The target is flagellin from Geminicoccus.

Target sequence: MTERIGDFAHQTRLADMMGATRARVRGLETDVVTGKSTRSFAEIPQDTGLLLRTREQLASARSFIAQNERLTNEIQVMDGALGSIVSMAERLRTLLVQRLNDPTGQEMPLDIEAAAMLEEVVASLNTTSDGRYLFAGTATDRRPVTLPTAPLITDNPTLYYAGDGRSRTVWLDRDVAVGLPARADDPAFAQLIAALGTAVAAHGSGDRAQLESALTRAEQALAGVVELRSRIGAVAGRVEDVTEHQRDTVLYLDETRAAIEDTDIAAAMTGMAQDKVAIEASYLLVSQISSLSLVDYLR

Starting binder: SERLERFRRELRRFRREFRRRLRDGTLDLDRFKRRLIDFVLDALANARSISEVLDIFDDASELVFQLRFDMADYADENN

Structure prediction before any mutation:
Amino acid sequence: MTERIGDFAHQTRLADMMGATRARVRGLETDVVTGKSTRSFAEIPQDTGLLLRTREQLASARSFIAQNERLTNEIQVMDGALGSIVSMAERLRTLLVQRLNDPTGQEMPLDIEAAAMLEEVVASLNTTSDGRYLFAGTATDRRPVTLPTAPLITDNPTLYYAGDGRSRTVWLDRDVAVGLPARADDPAFAQLIAALGTAVAAHGSGDRAQLESALTRAEQALAGVVELRSRIGAVAGRVEDVTEHQRDTVLYLDETRAAIEDTDIAAAMTGMAQDKVAIEASYLLVSQISSLSLVDYLR
Amino acid sequence: SERLERFRRELRRFRREFRRRLRDGTLDLDRFKRRLIDFVLDALANARSISEVLDIFDDASELVFQLRFDMADYADENN
Repeated sequence: MTERIGDFAHQTRLADMMGATRARVRGLETDVVTGKSTRSFAEIPQDTGLLLRTREQLASARSFIAQNERLTNEIQVMDGALGSIVSMAERLRTLLVQRLNDPTGQEMPLDIEAAAMLEEVVASLNTTSDGRYLFAGTATDRRPVTLPTAPLITDNPTLYYAGDGRSRTVWLDRDVAVGLPARADDPAFAQLIAALGTAVAAHGSGDRAQLESALTRAEQALAGVVELRSRIGAVAGRVEDVTEHQRDTVLYLDETRAAIEDTDIAAAMTGMAQDKVAIEASYLLVSQISSLSLVDYLR
Repeated sequence: SERLERFRRELRRFRREFRRRLRDGTLDLDRFKRRLIDFVLDALANARSISEVLDIFDDASELVFQLRFDMADYADENN
């Protein structure tokens, strides 16, 4: 209902602008062409529509490239954080094996080491890029990890995770999207946090069952973070491939645009050519703006 | 040019309003489209050169793609 009213108003506005532009053209030539307007087309650039469509495609591709370059930088920060977490998981595994082989616990302070590594894991999971938390799902304004005072010894992410349960989806091109699968509630991170917390809590007693359980969780966490890092690397590769194709498209389209502009604009009468370009641009922009619809996205 | 820079500032204001109203559920998309169309058509009608027409077209086209991104992000967050 409201779309019908809006369509009439937009068509009226466009018709008014086209009328004013056509009147300006008539004033320059003093002729009014009847149903055969071929004379006007002979005097105005023939490729105006192609030029404007080419420039539209350039605007689209350049906008996606800029967004995708920012996404590439963000993924590099994510990969760095994941690399630090992998290192912590590997170190925890080594320290737990050493602790299990030293029942007195006097040769190294597992609780102090694990607490320090836990702080580093939490800092990595709370990493930001351009003011956005990277491991909080779509809730990029919320710190994803807050630990309670007592060490966590269960691998339940609801005890520390404050992000949401959604993965970010980023559109790399018109119909190309990727998901960013890394959230701090991933079972691998919950397992690592629980393994670190168990290592802190079990060091004093030397309880072998708790230390062995922490080692098993550390091994599961390591495998899980490595797999997640591999998935993030695949996303990075996809973003780079799409972006490189877009750069090639921009080079091609820019050559096409330059060839048209050098030939057509230089050959046309300036006033009439401007009015024709303005009419075509008006028509295309009304089409572009009118095509915006939330219905296409809400499903 | 000063006219083109003012035009770009207004386009950024359109995007900020769009994002805000989309997020808080107050967006009337038909009214927004009408206002944006009127604004862009006025800029094209008052352009002083073919180069200015082409610049206006580029900037407006870029905004439309940005609005599509904003809608896609909203839909992903609410589906």

All structures and outcomes described here are computed predictions, untested by experiment.

## Variant 1

The binder edits Asp30Glu, Met71Leu and Glu77Arg are together predicted to be neutral. In helix 2, Asp30 hydrogen-bonds to the backbone of target Glu3, but its replacement makes no lasting contact; relief from like charges may offset that loss. In helix 3, Leu71 takes over methionine's hydrophobic contacts with target Leu292, Leu294 and Tyr297. The starting binder remains the template.

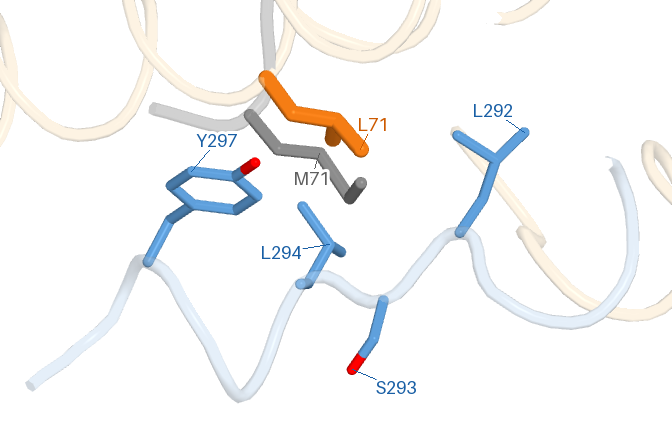
Met71Leu beside Leu292, Leu294 and Tyr297, with the old side chain gray, the new one orange and target residues blue. In every panel, a dashed line is a polar contact in that particular model; the description keeps to bonds found in a majority of the models.

## Variant 2

Leu27Met and Ala47Ser, both in loops, leave predicted binding about the same. Met27 only grazes target Leu294. Residue 47 hydrogen-bonds to target Gln274 through its backbone, which serine does just as alanine did.

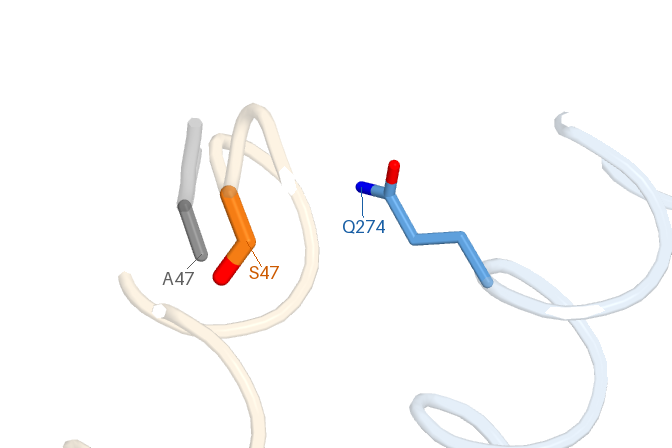
Ala47Ser beside target Gln274.

## Variant 3

With Leu22Tyr, Leu41Phe and Leu67Lys, the binder is predicted to bind worse. In helix 2, Leu41 nestles among target Leu14, Met17, Ser282 and Val286; the rigid phenylalanine ring loses Leu14 and Val286. Lys67 still meets target Leu292, but brings a charge to a hydrophobic contact. Either could be costly, while Tyr22 keeps its contact with target Leu294.

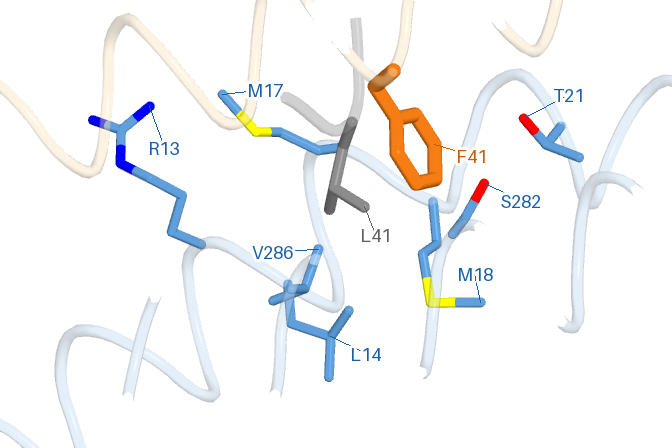
Leu41Phe with target Leu14, Met17, Ser282 and Val286.

## Variant 4

Leu67Phe with Glu77Leu is predicted to be neutral. Phe67 rests on target Leu292 as leucine did, suggesting room for a larger hydrophobic group. Leu77, like the glutamate before it, merely brushes the target loop around Thr138.

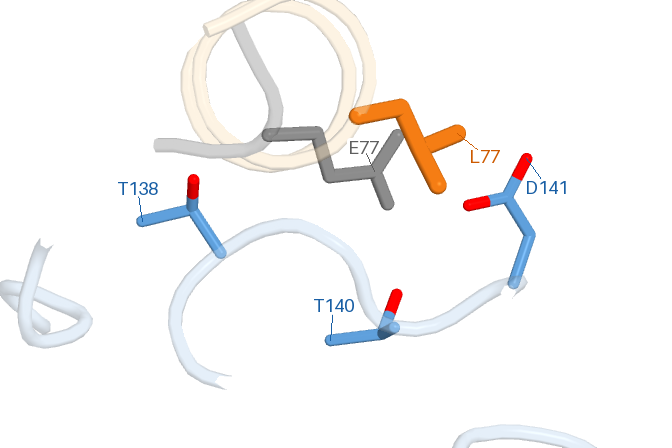
Glu77Leu near target Thr138, Thr140 and Asp141, with the old binder superposed on the new pose.

## Variant 5

Combining Leu36Met and Ala75Tyr makes no appreciable predicted difference. Met36 preserves the contact with target Ile289. Near the end of helix 3, Tyr75 keeps target Tyr297 and adds Leu298, but other contacts slip, including binder Leu22 against target Leu294.

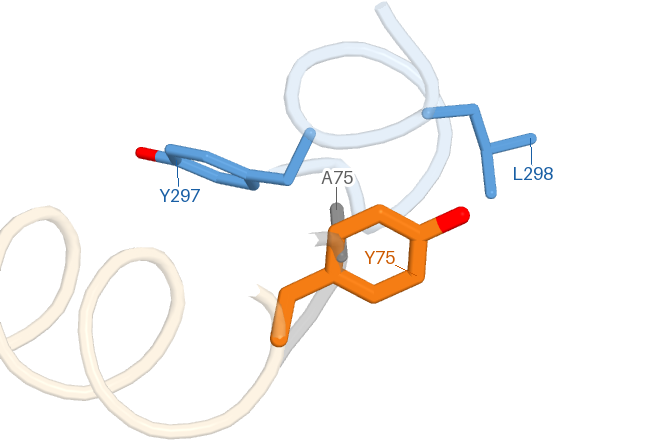
Ala75Tyr against target Tyr297 and Leu298.

## Variant 6

Leu22Met, Leu29Phe and Phe57Arg are predicted to be neutral overall. In helix 3, Phe57 spans target Leu52, Arg55, Glu56, Ala281, Leu284 and Leu285; arginine retains only Ala281 and Leu284. Met22 loosens from target Leu294, but Phe29 extends from target Ser293 onto Leu292 and Leu294, possibly compensating.

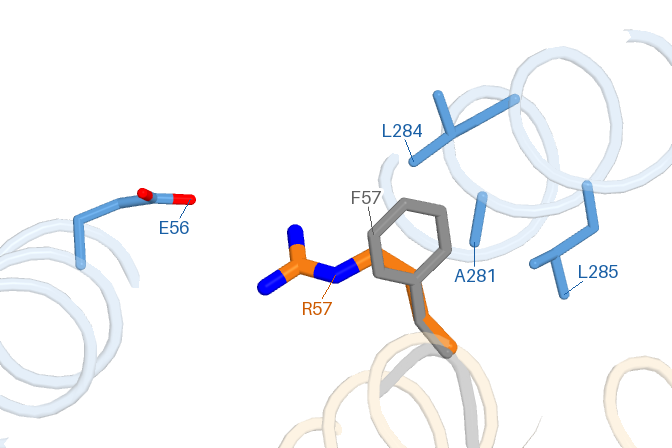
Phe57Arg near target Ala281, Leu284 and Leu285, with the old binder superposed on the new pose.

## Variant 7

The prediction for Lys33Leu, Arg48Asn and Ala60Ile is again neutral. Leu33 gives up lysine's hydrogen bonds to the backbone of target Ser290 and Leu292, yet still lies against Ile289 and Leu292. Ile60 adds target Ile289 to its contact with Leu285, so hydrophobic packing may be replacing the polar bonds. Residue 48 stays peripheral.

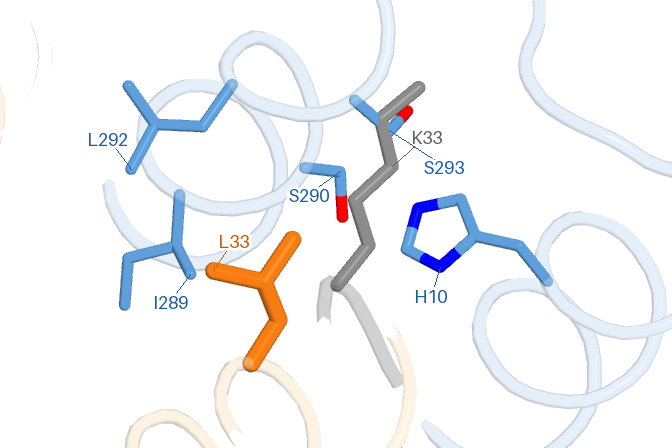
Lys33Leu among target Ile289, Ser290, Leu292 and Ser293.

## Variant 8

Leu54Phe, Glu77Arg and Asn79Ser yield no clear predicted change. Phe54 reaches beyond target Leu51 and Arg55 to Leu52, Glu261, Ile265 and Val277, and Ser79 hydrogen-bonds to target Arg166. These gains may be cancelled as binder Ile50 loses target Ile265 and Arg77 approaches the like charge of target Arg132.

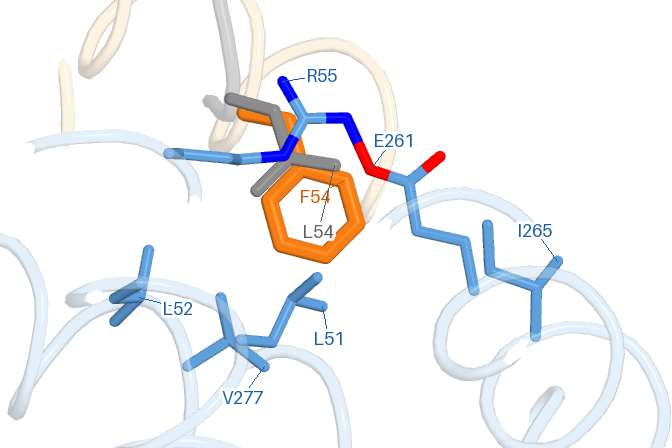
Leu54Phe with target Leu51, Arg55, Ile265 and Val277.

## Variant 9

Leu27Ala, Phe69Tyr and Asn78Asp are collectively predicted to be neutral. Tyr69 keeps the ring against target Phe64 and Gln67, and adds packing and a hydrogen bond to the backbone of target Trp171. The contacts do not explain why this brings no gain. Residues 27 and 78 have little contact to lose.

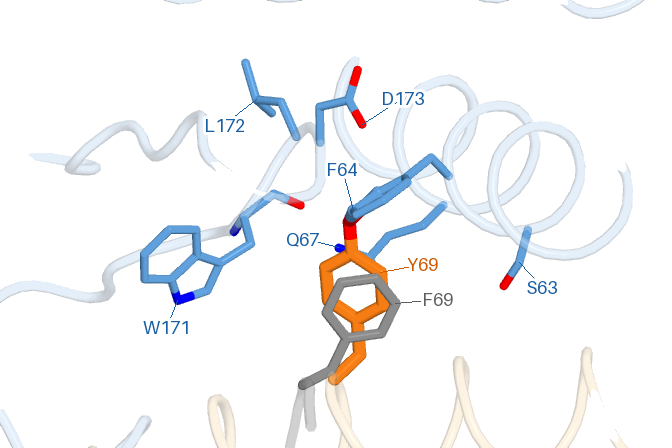
Phe69Tyr beside target Phe64, Gln67 and Trp171.

## Variant 10

Leu54Ala, Phe69Asp and Asn79Arg are predicted to be deleterious as a set. Ala54 no longer reaches target Leu51, Asp69 loses the ring's contacts with target Phe64 and Gln67, and Arg79 finds no stable partner. Larger side chains were tolerated at 54 and 69, so lost hydrophobic packing is a plausible cause.

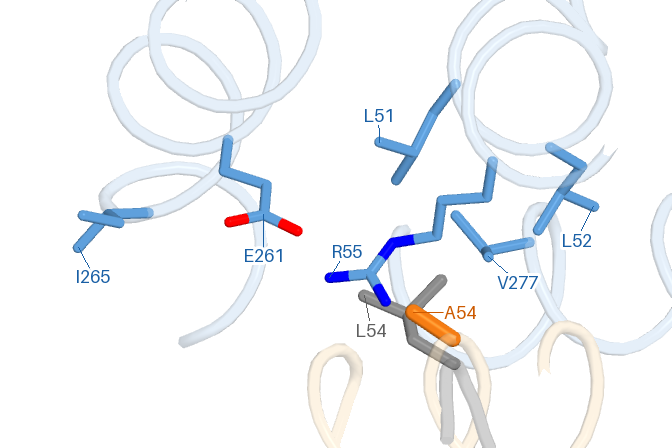
Leu54Ala near target Leu51 and Arg55.

## Variant 11

Ile37Thr, Ala47Val and Ala75Asp leave the prediction essentially unchanged. The smaller, polar Thr37 keeps target His10 but releases Val286 and Ile289. Val47 adds packing against target Gln274, perhaps making up for this, while Asp75 trades target Tyr297 for Leu298.

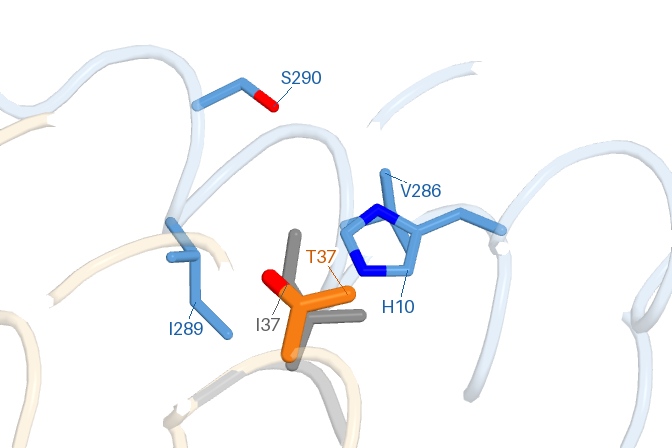
Ile37Thr near target His10, Val286 and Ile289.

## Variant 12

A binder carrying Val53Ile and Phe65Gln is predicted to bind better. Both lie in helix 3. The longer Ile53 keeps target Val277 and Ala278 and also reaches Gln274. Phe65 lay against target Glu56 and Ser60, a polar patch that may better suit an amide: Gln65 hydrogen-bonds to Ser60 and packs against Ser63 and Phe64. Neither edit is isolated, and both enter the new template.

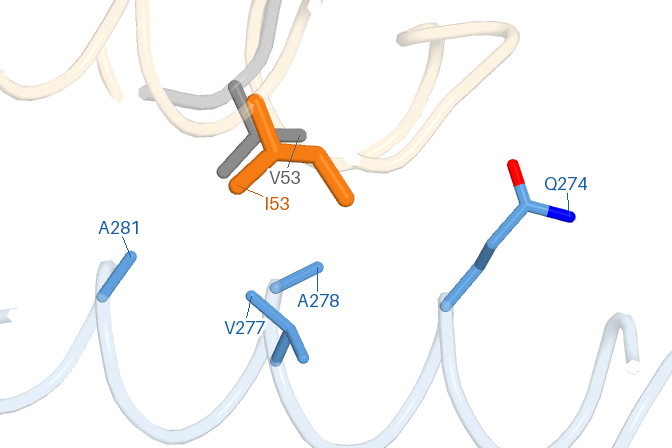
Val53Ile against target Gln274, Val277 and Ala278.

## Variant 13

Gln65Phe, Gln66Met and Glu77Arg are predicted to be deleterious relative to this template. Restoring phenylalanine removes the hydrogen bond to target Ser60, Met66 has no stable contact, and Arg77 again sits near target Arg132. The result supports glutamine at 65, although the accompanying edits may contribute.

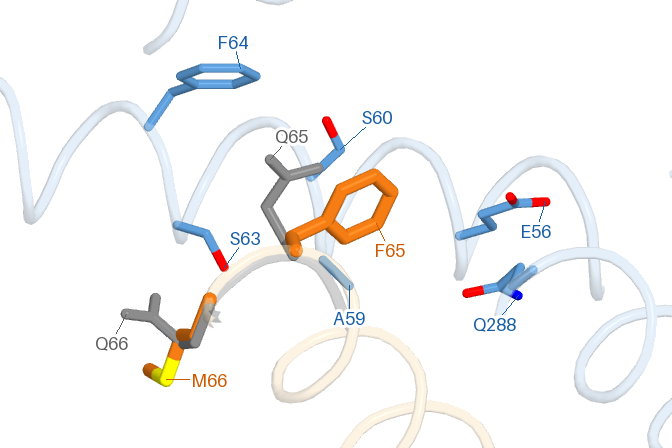
Gln65Phe and Gln66Met near target Glu56, Ser60, Ser63 and Phe64.

## Variant 14

Ser61Thr, Asp76Asn and Glu77Arg are together predicted to be beneficial. Thr61 preserves the hydrogen bond to target Gln288 and adds packing against Glu56, Ala59 and Gln288. Asn76 keeps a hydrogen bond to the backbone of target Thr169 and gains another to that of Ser167.

Unlike the loosely engaged glutamate, Arg77 rests on target Thr138 and Ala139, forms a salt bridge with Asp141 despite nearby Arg142, and hydrogen-bonds through its backbone to Arg166. Earlier Arg77 variants lacked this arrangement, so it may depend on the accompanying edits. All three enter the template.

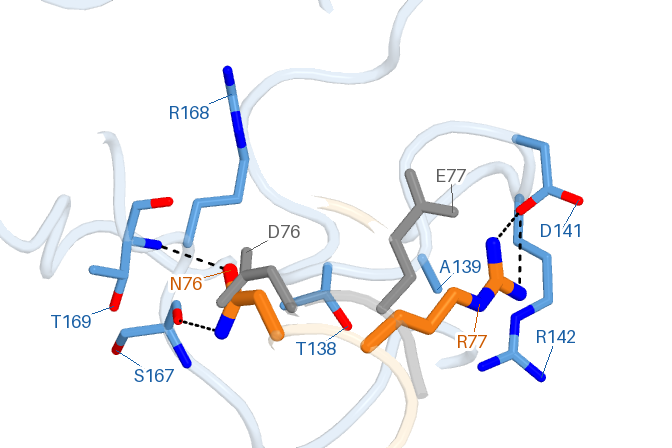
Asp76Asn and Glu77Arg with target Thr138, Asp141, Ser167 and Thr169.

## Variant 15

Asp42Lys, Arg48Met and Phe57His give a variant predicted to bind worse. The smaller, more polar His57 loses target Ala281 and Leu284, while Lys42 and Met48 only skim the target. Binder Asn76 also loses its bond to target Ser167. Poorer packing at 57 may matter, though arginine there was tolerated alongside different edits.

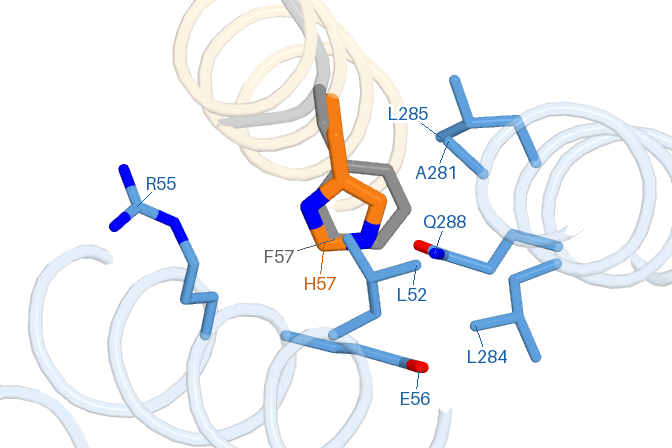
Phe57His among target Leu52, Arg55, Ala281, Leu284 and Leu285.

## The final design and its interface

Variant 14 is the best overall, carrying Val53Ile, Ser61Thr, Phe65Gln, Asp76Asn and Glu77Arg. It is predicted to bind far better than the starting binder, with a confidently modelled interface.

Final binder: SERLERFRRELRRFRREFRRRLRDGTLDLDRFKRRLIDFVLDALANARSISEILDIFDDATELVQQLRFDMADYANRNN

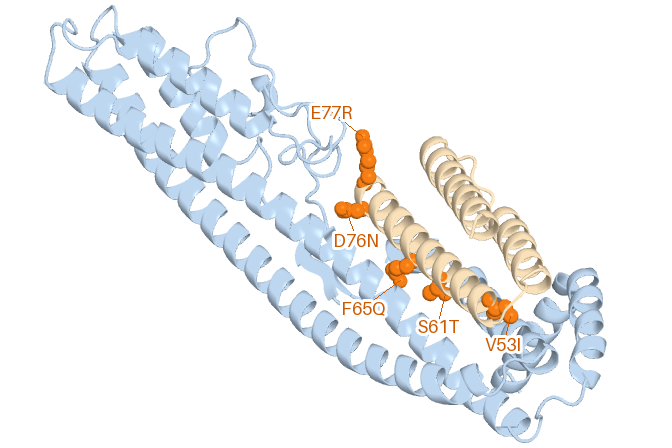
The final complex, with the target pale blue, the binder pale orange and side chains differing from the start as orange spheres.

The predictions favor a hydrophobic face along the target's C-terminal stretch, supplied by binder Leu41, Leu44, Ile50, Ile53, Phe57, Val64, Leu67 and Met71. Binder position 54 appears to want leucine or a ring against target Leu51, and 69 an aromatic group against target Phe64.

Around this face, they favor polar groups with specific partners: Thr61 with target Gln288, Gln65 with target Ser60, Asn76 with the backbone of target Ser167 and Thr169, and Arg77, in this combination, with target Asp141.

Since edits always came in groups, the cautions are tentative: avoid phenylalanine at binder positions 41 and 65, alanine at 54, histidine at 57, and charge at 67 or 69. Extra contacts alone often bring no predicted gain.